# Nanobody variants against the Marinobacter chaperone Tir

Target, molecular chaperone Tir from Marinobacter: MTKPFDTVKAYVETLSLHVDQEDTEEQMLVVSAEKQGIHRLVIDCEDDILVIEQYLLDIPSASRDQYRHLLKINRELVHGALCLDEAGTRLIFRDTLALANLDLNELEGSVNALSLMLTEHADDLIQLAQQEGDAA

Starting binder, a 119-residue nanobody (VHH): QVKLEESGGGLVQAGRSLRLSCAASEHLSKFRRVGWFRQAPGKERESVAVIHPIRGSTSYADSVKGRFTISRDNAKKTLYLQMNSLKPEDTAVYYCAAIDGLSNLPWSWGQGTQVTVSS

The site lay across the target's strands and adjoining loops. It was rich in acidic residues, including E26, D44, E46, D47, D48, E53 and E86, but also held nonpolar M28, V30 and V42, polar Q21, and basic R40, R90 and R94. Numbering is sequential along each chain and follows no antibody scheme. All structures here were computed rather than measured, so every effect on binding is a prediction.

Variant 1. R33K with W107R was predicted to be strongly deleterious relative to the starting design. In the binder's CDR1, R33 had formed salt bridges with target E26 and D44, hydrogen-bonded to the E26 backbone and rested against M28. W107 in CDR3 had also lain against E26. The variant could not be placed reliably, and neither change could be blamed alone.

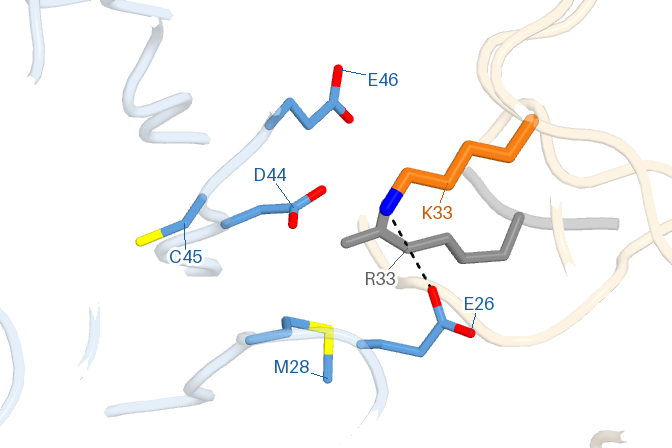
R33K near target E26, M28 and D44, with the old side chain gray, the new one orange and target residues blue. In every panel, a dashed line is a polar contact in that particular model; the discussion ignores those that don't recur across predictions.

Variant 2. Together, S29D, R32H and S103F were computed to be highly unfavorable. In CDR1, S29 had grazed target E86, while R32 had paired with E53 and touched V42. The backbone of CDR3 S103 had hydrogen-bonded to target R40. No dependable complex emerged; adding an acid while removing an arginine may have suited this acidic surface poorly.

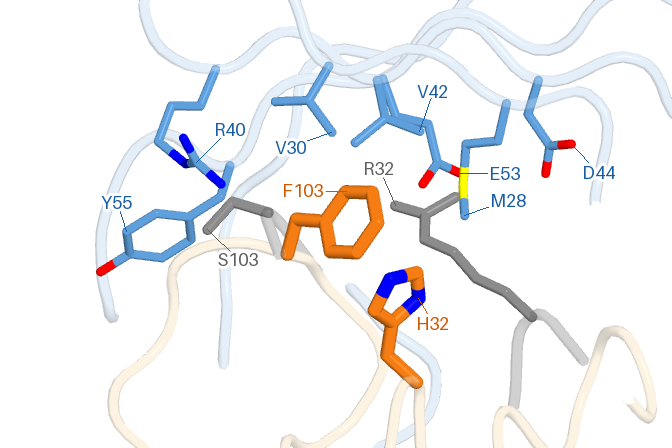
S103F and R32H, with target R40, V42 and E53.

Variant 3. The combination of R32F, V50F and L102M was predicted to be strongly deleterious. Phenylalanine could not supply R32's salt bridge to target E53. The other changes altered CDR2 V50, which had touched target E26, and CDR3 L102, which had leaned on target Y55 and R90. The new contacts were too uncertain to interpret.

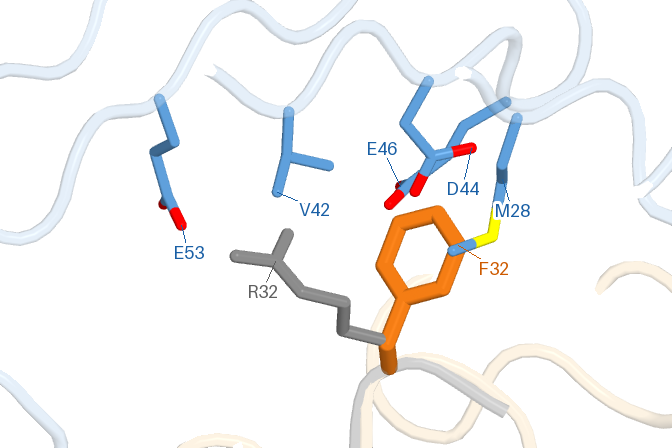
R32F overlaid on the earlier design's pose, near target V42, D44 and E53.

Variant 4. N104S was predicted to be neutral. Serine kept this CDR3 position's hydrogen bond to target R40. Elsewhere, binder D100 gained a salt bridge to target R90 and binder S103 lost its backbone bond to R40, shifts that may have offset each other. The change was not carried forward.

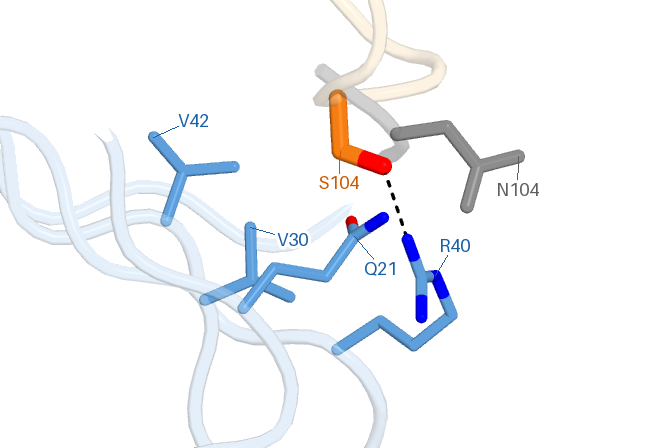
N104S beside target Q21, V30, R40 and V42.

Variant 5. L102R was computed to be unfavorable. The leucine had fitted against target Y55 and R90, whereas the arginine variant had no trustworthy placement. A plausible reading was that the change traded nonpolar packing for repulsion from R90, since even an acidic target has locally positive patches.

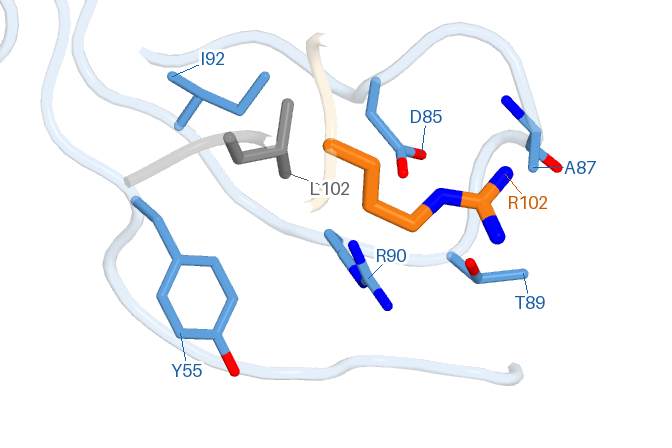
L102R overlaid on the earlier design's pose, near target Y55, R90 and I92.

Variant 6. The single change R55T was predicted to be deleterious. From CDR2, R55 had made salt bridges to target D47 and D48 and lain along I49. The binding geometry became uncertain, probably because short, neutral threonine offered neither the reach nor the charge for that acidic loop.

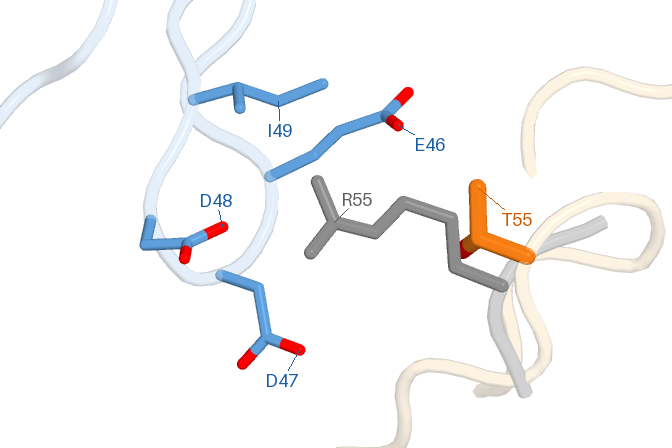
R55T with target E46, D47, D48 and I49.

Variant 7. I99Y, S103G and N104T, all in CDR3, were computed to be unfavorable as a group. Binder I99 had contacted target M28, while the S103 backbone and N104 had hydrogen-bonded to target R40. Tyrosine may have been too bulky beside M28, but no reliable structure was available to check this, and the changes were not separated.

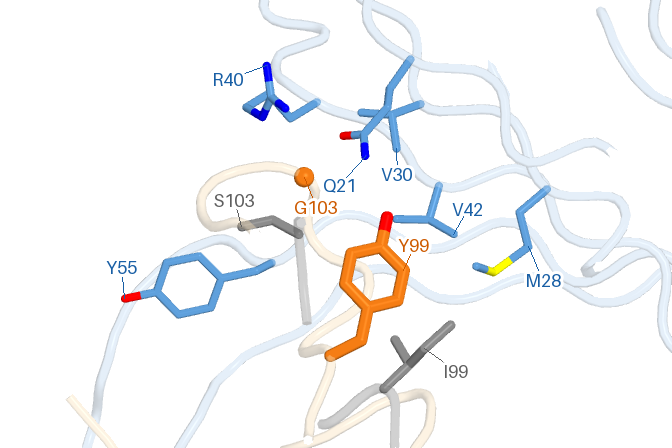
S103G and I99Y near target M28, V30 and R40.

Variant 8. Pairing R55H with W107H was predicted to be strongly deleterious. Histidine, smaller than either original residue and mostly uncharged, replaced both the arginine that reached target D47 and D48 and the broad ring against target E26. Weakening both contacts could explain why the binder found no well-defined position.

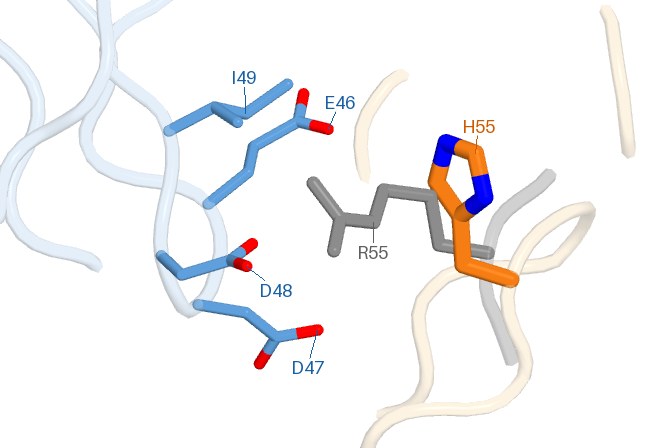
R55H overlaid on the earlier design's pose, beside target D47, D48 and I49.

Variant 9. R32Y with R55N was computed to be unfavorable. The changes removed the positive charges that had faced target E53 and the D47–D48 loop, respectively. Lost charge pairing was a likely cause, although the new side chains could not be located with confidence.

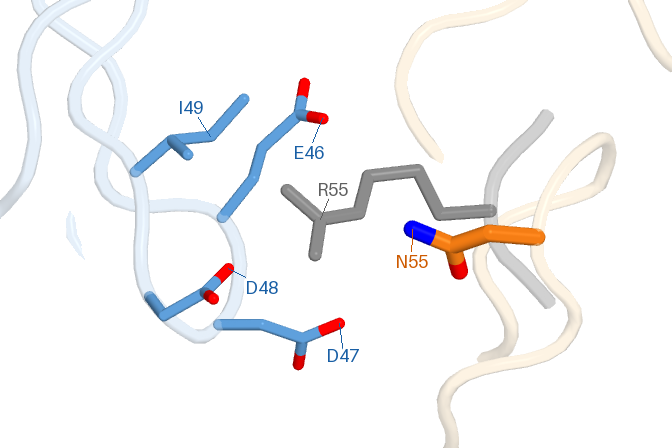
R55N overlaid on the earlier design's pose, with target E46, D47, D48 and I49.

Variant 10. On its own, R33H was predicted to be strongly deleterious. Binder R33 had linked target E26, M28 and D44, and without it no convincing complex was obtained. Since the lysine-containing variant 1 had also fared badly, arginine's length and branched hydrogen-bonding group may have mattered along with its charge, though that variant carried a second change.

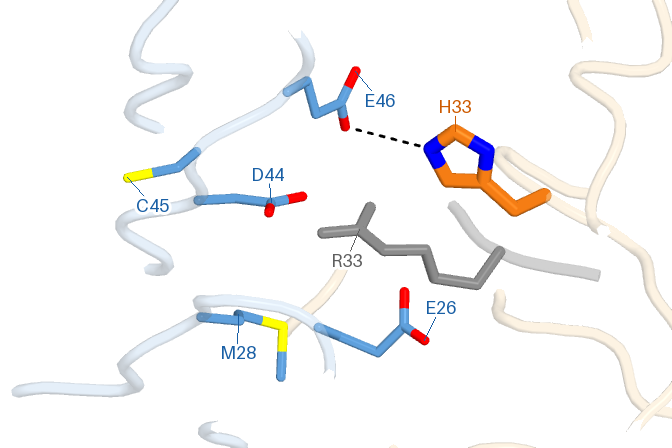
R33H among target E26, M28 and D44.

Variant 11. S29L and V50G together were predicted to be deleterious. Leucine put a nonpolar group where serine had brushed target E86, and glycine removed the side chain that had met target E26. Either could have contributed, and the modelled arrangement was too doubtful to distinguish them.

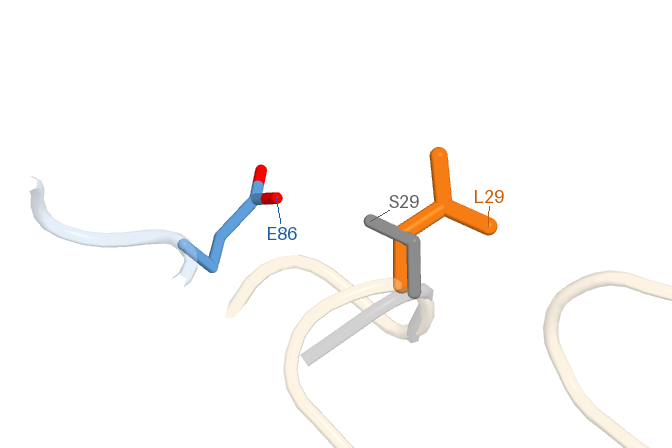
S29L overlaid on the earlier design's pose, near target E86.

Variant 12. R55G with W107Y was computed to be highly unfavorable. Glycine left no side chain to pair with target D47 and D48, and tyrosine offered target E26 a smaller ring. Placement was again unreliable. The predicted penalty exceeded that of R55T, suggesting an added cost from losing tryptophan or from glycine's flexibility.

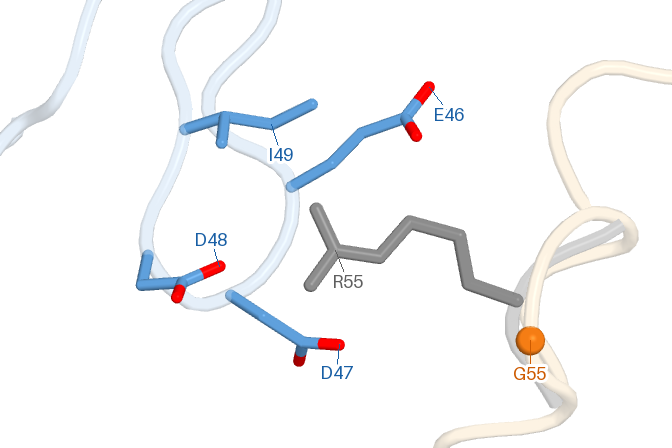
R55G overlaid on the earlier design's pose, next to target D47, D48 and I49.

Variant 13. V50Y plus L102F was predicted to be deleterious. Aromatic rings replaced the valine against target E26 and the leucine against target Y55 and R90, and no clear binding mode resulted. As in variant 3, crowding was possible, but these two binder positions had changed together both times.

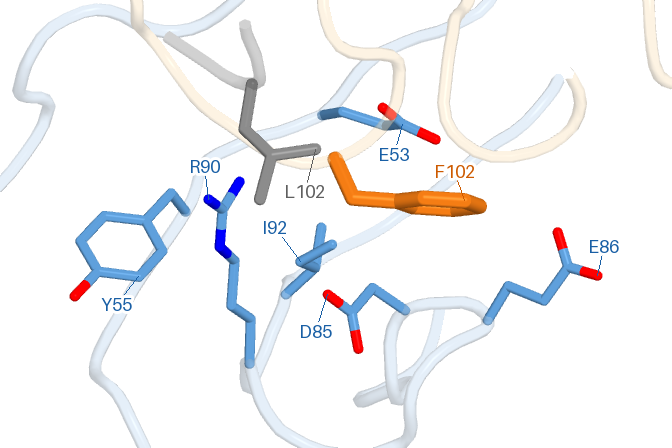
L102F with target Y55, R90 and I92.

Variant 14. R55N alone was computed to be unfavorable. As with threonine, a neutral polar side chain apparently could not replace the salt bridges to target D47 and D48, and the complex was poorly defined. Variant 9 had fared similarly, so its result said little about R32Y. The starting sequence was still the best design so far.

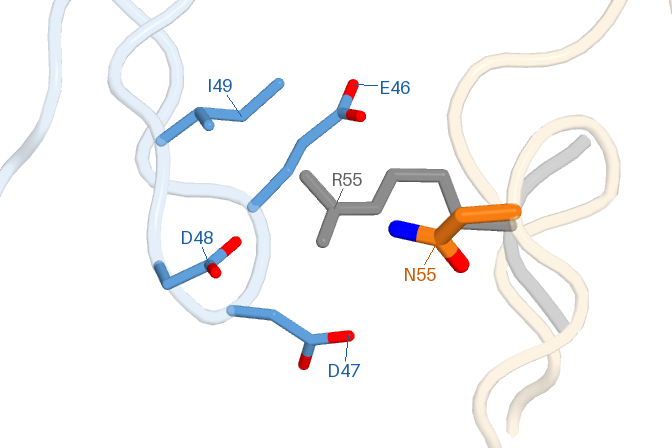
R55N beside target E46, D47, D48 and I49.

Variant 15. S29N with H52R was predicted to be strongly beneficial. Binder N29 packed against target E86, which serine had only skimmed. In CDR2, R52 kept histidine's contact with target E46 and added a salt bridge to D47. Extra positive charge at the acidic loop and fuller contact with E86 could both have helped. Both changes were kept in the new best design so far.

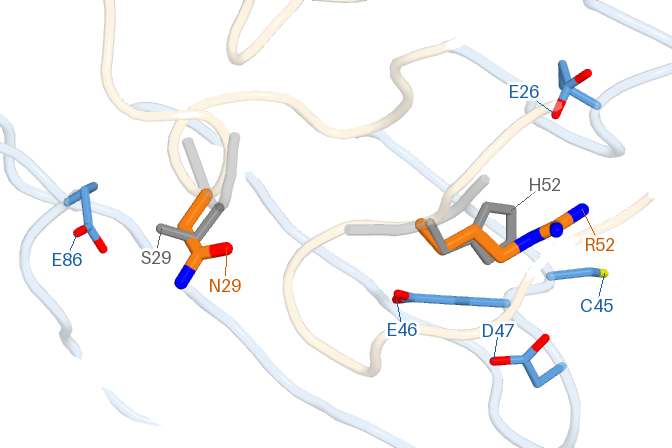
H52R and S29N, with target E26, E46, D47 and E86.

Variant 16. Added to that design, P106D was computed to be highly favorable. The CDR3 proline had made no consistent target contact, whereas aspartate hydrogen-bonded to target Q21. Binder R32 also gained packing against target M28 and a salt bridge to D44, although binder R33 lost its packing against E26 and binder K30 came near the like-charged target R90. The new bond, perhaps with a loop freed from proline's constraint, seemed to outweigh those costs. This became the best design so far.

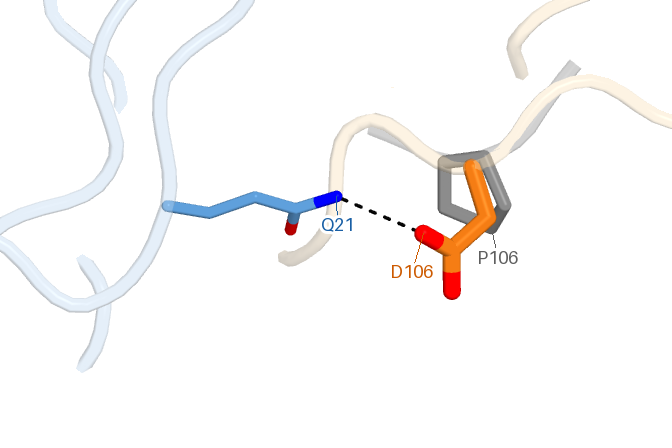
P106D and target Q21.

Variant 17. H27G with L105W was predicted to be deleterious. Glycine lost the contact of CDR1 H27 with target E86. In CDR3, W105 still touched target Q21, M28 and V30 and reached V42, but gave up leucine's contact with L29 and its backbone hydrogen bond to Q21. Hydrogen bonds from binder S103, D106 and W107 to target R40, Q21 and D23, respectively, also disappeared, with S103 engaging Y55 and R90 instead. The larger ring may have displaced CDR3, though its effect was not isolated. Neither change was kept.

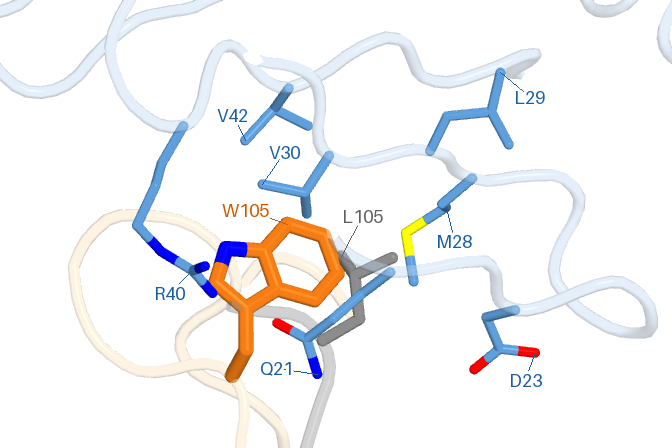
L105W among target Q21, M28, L29, V30 and V42.

Variant 18. K30S, D100M and S103G were together predicted to be beneficial relative to variant 16. In CDR1, S30 removed a positive charge near target R90 and lightly touched E86. In CDR3, M100 had no stable target contact, giving up the salt bridge that D100 had by then formed with R90, while G103 kept the backbone bond to target R40. Binder R33 regained its packing against target E26, and binder L102 lost contact with I92. Relief of repulsion was a plausible contributor, but the contacts did not explain any benefit from D100M. All three changes were kept.

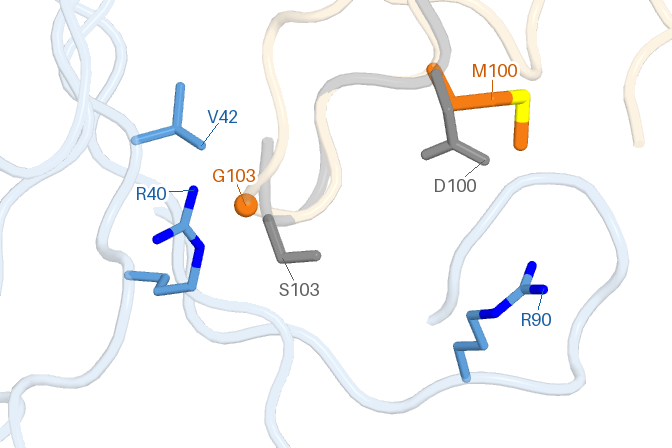
S103G and D100M, with target R40, V42 and R90.

Variant 18 was the best design overall, carrying S29N, K30S, H52R, D100M, S103G and P106D. It was computed to be far more favorable than the start, and its interface was modelled with confidence.

Final sequence: QVKLEESGGGLVQAGRSLRLSCAASEHLNSFRRVGWFRQAPGKERESVAVIRPIRGSTSYADSVKGRFTISRDNAKKTLYLQMNSLKPEDTAVYYCAAIMGLGNLDWSWGQGTQVTVSS

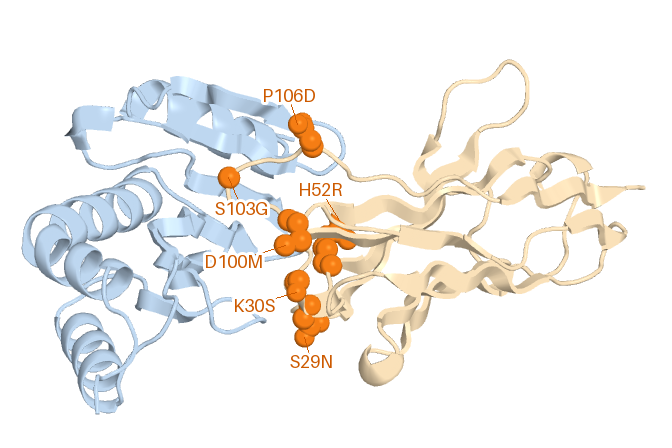
The whole final complex, with the target pale blue, the binder pale orange and side chains that differ from the start as orange spheres.

Against this target, the predictions favored binder arginines facing the acidic residues. In the final model, R33 paired with target E26 and D44, R32 with D44 and E53, R52 with E26 (rather than its earlier partner D47), and R55 with D48. Single changes supported R33 and R55 most directly, while R32 and R52 were only tested alongside other changes. Near target R90, the predictions instead favored uncharged binder residues: leucine at 102 and, less certainly, serine at 30.

In CDR3, the favored arrangement placed leucine at 105 against target M28, L29 and V30, a hydrogen-bonding aspartate at 106 beside Q21, and tryptophan at 107 against D23 and E26. Small serine or glycine at binder 103 could hold target R40 through the backbone, while H27 and N29 in CDR1 covered target E86. The predictions argued against shortening or neutralizing binder R33 and R55, and against placing positive charge beside target R90. On the weaker evidence of combined changes, they also disfavored replacing W107 or introducing bulky aromatic rings at binder positions 50, 99, 102, 103 and 105.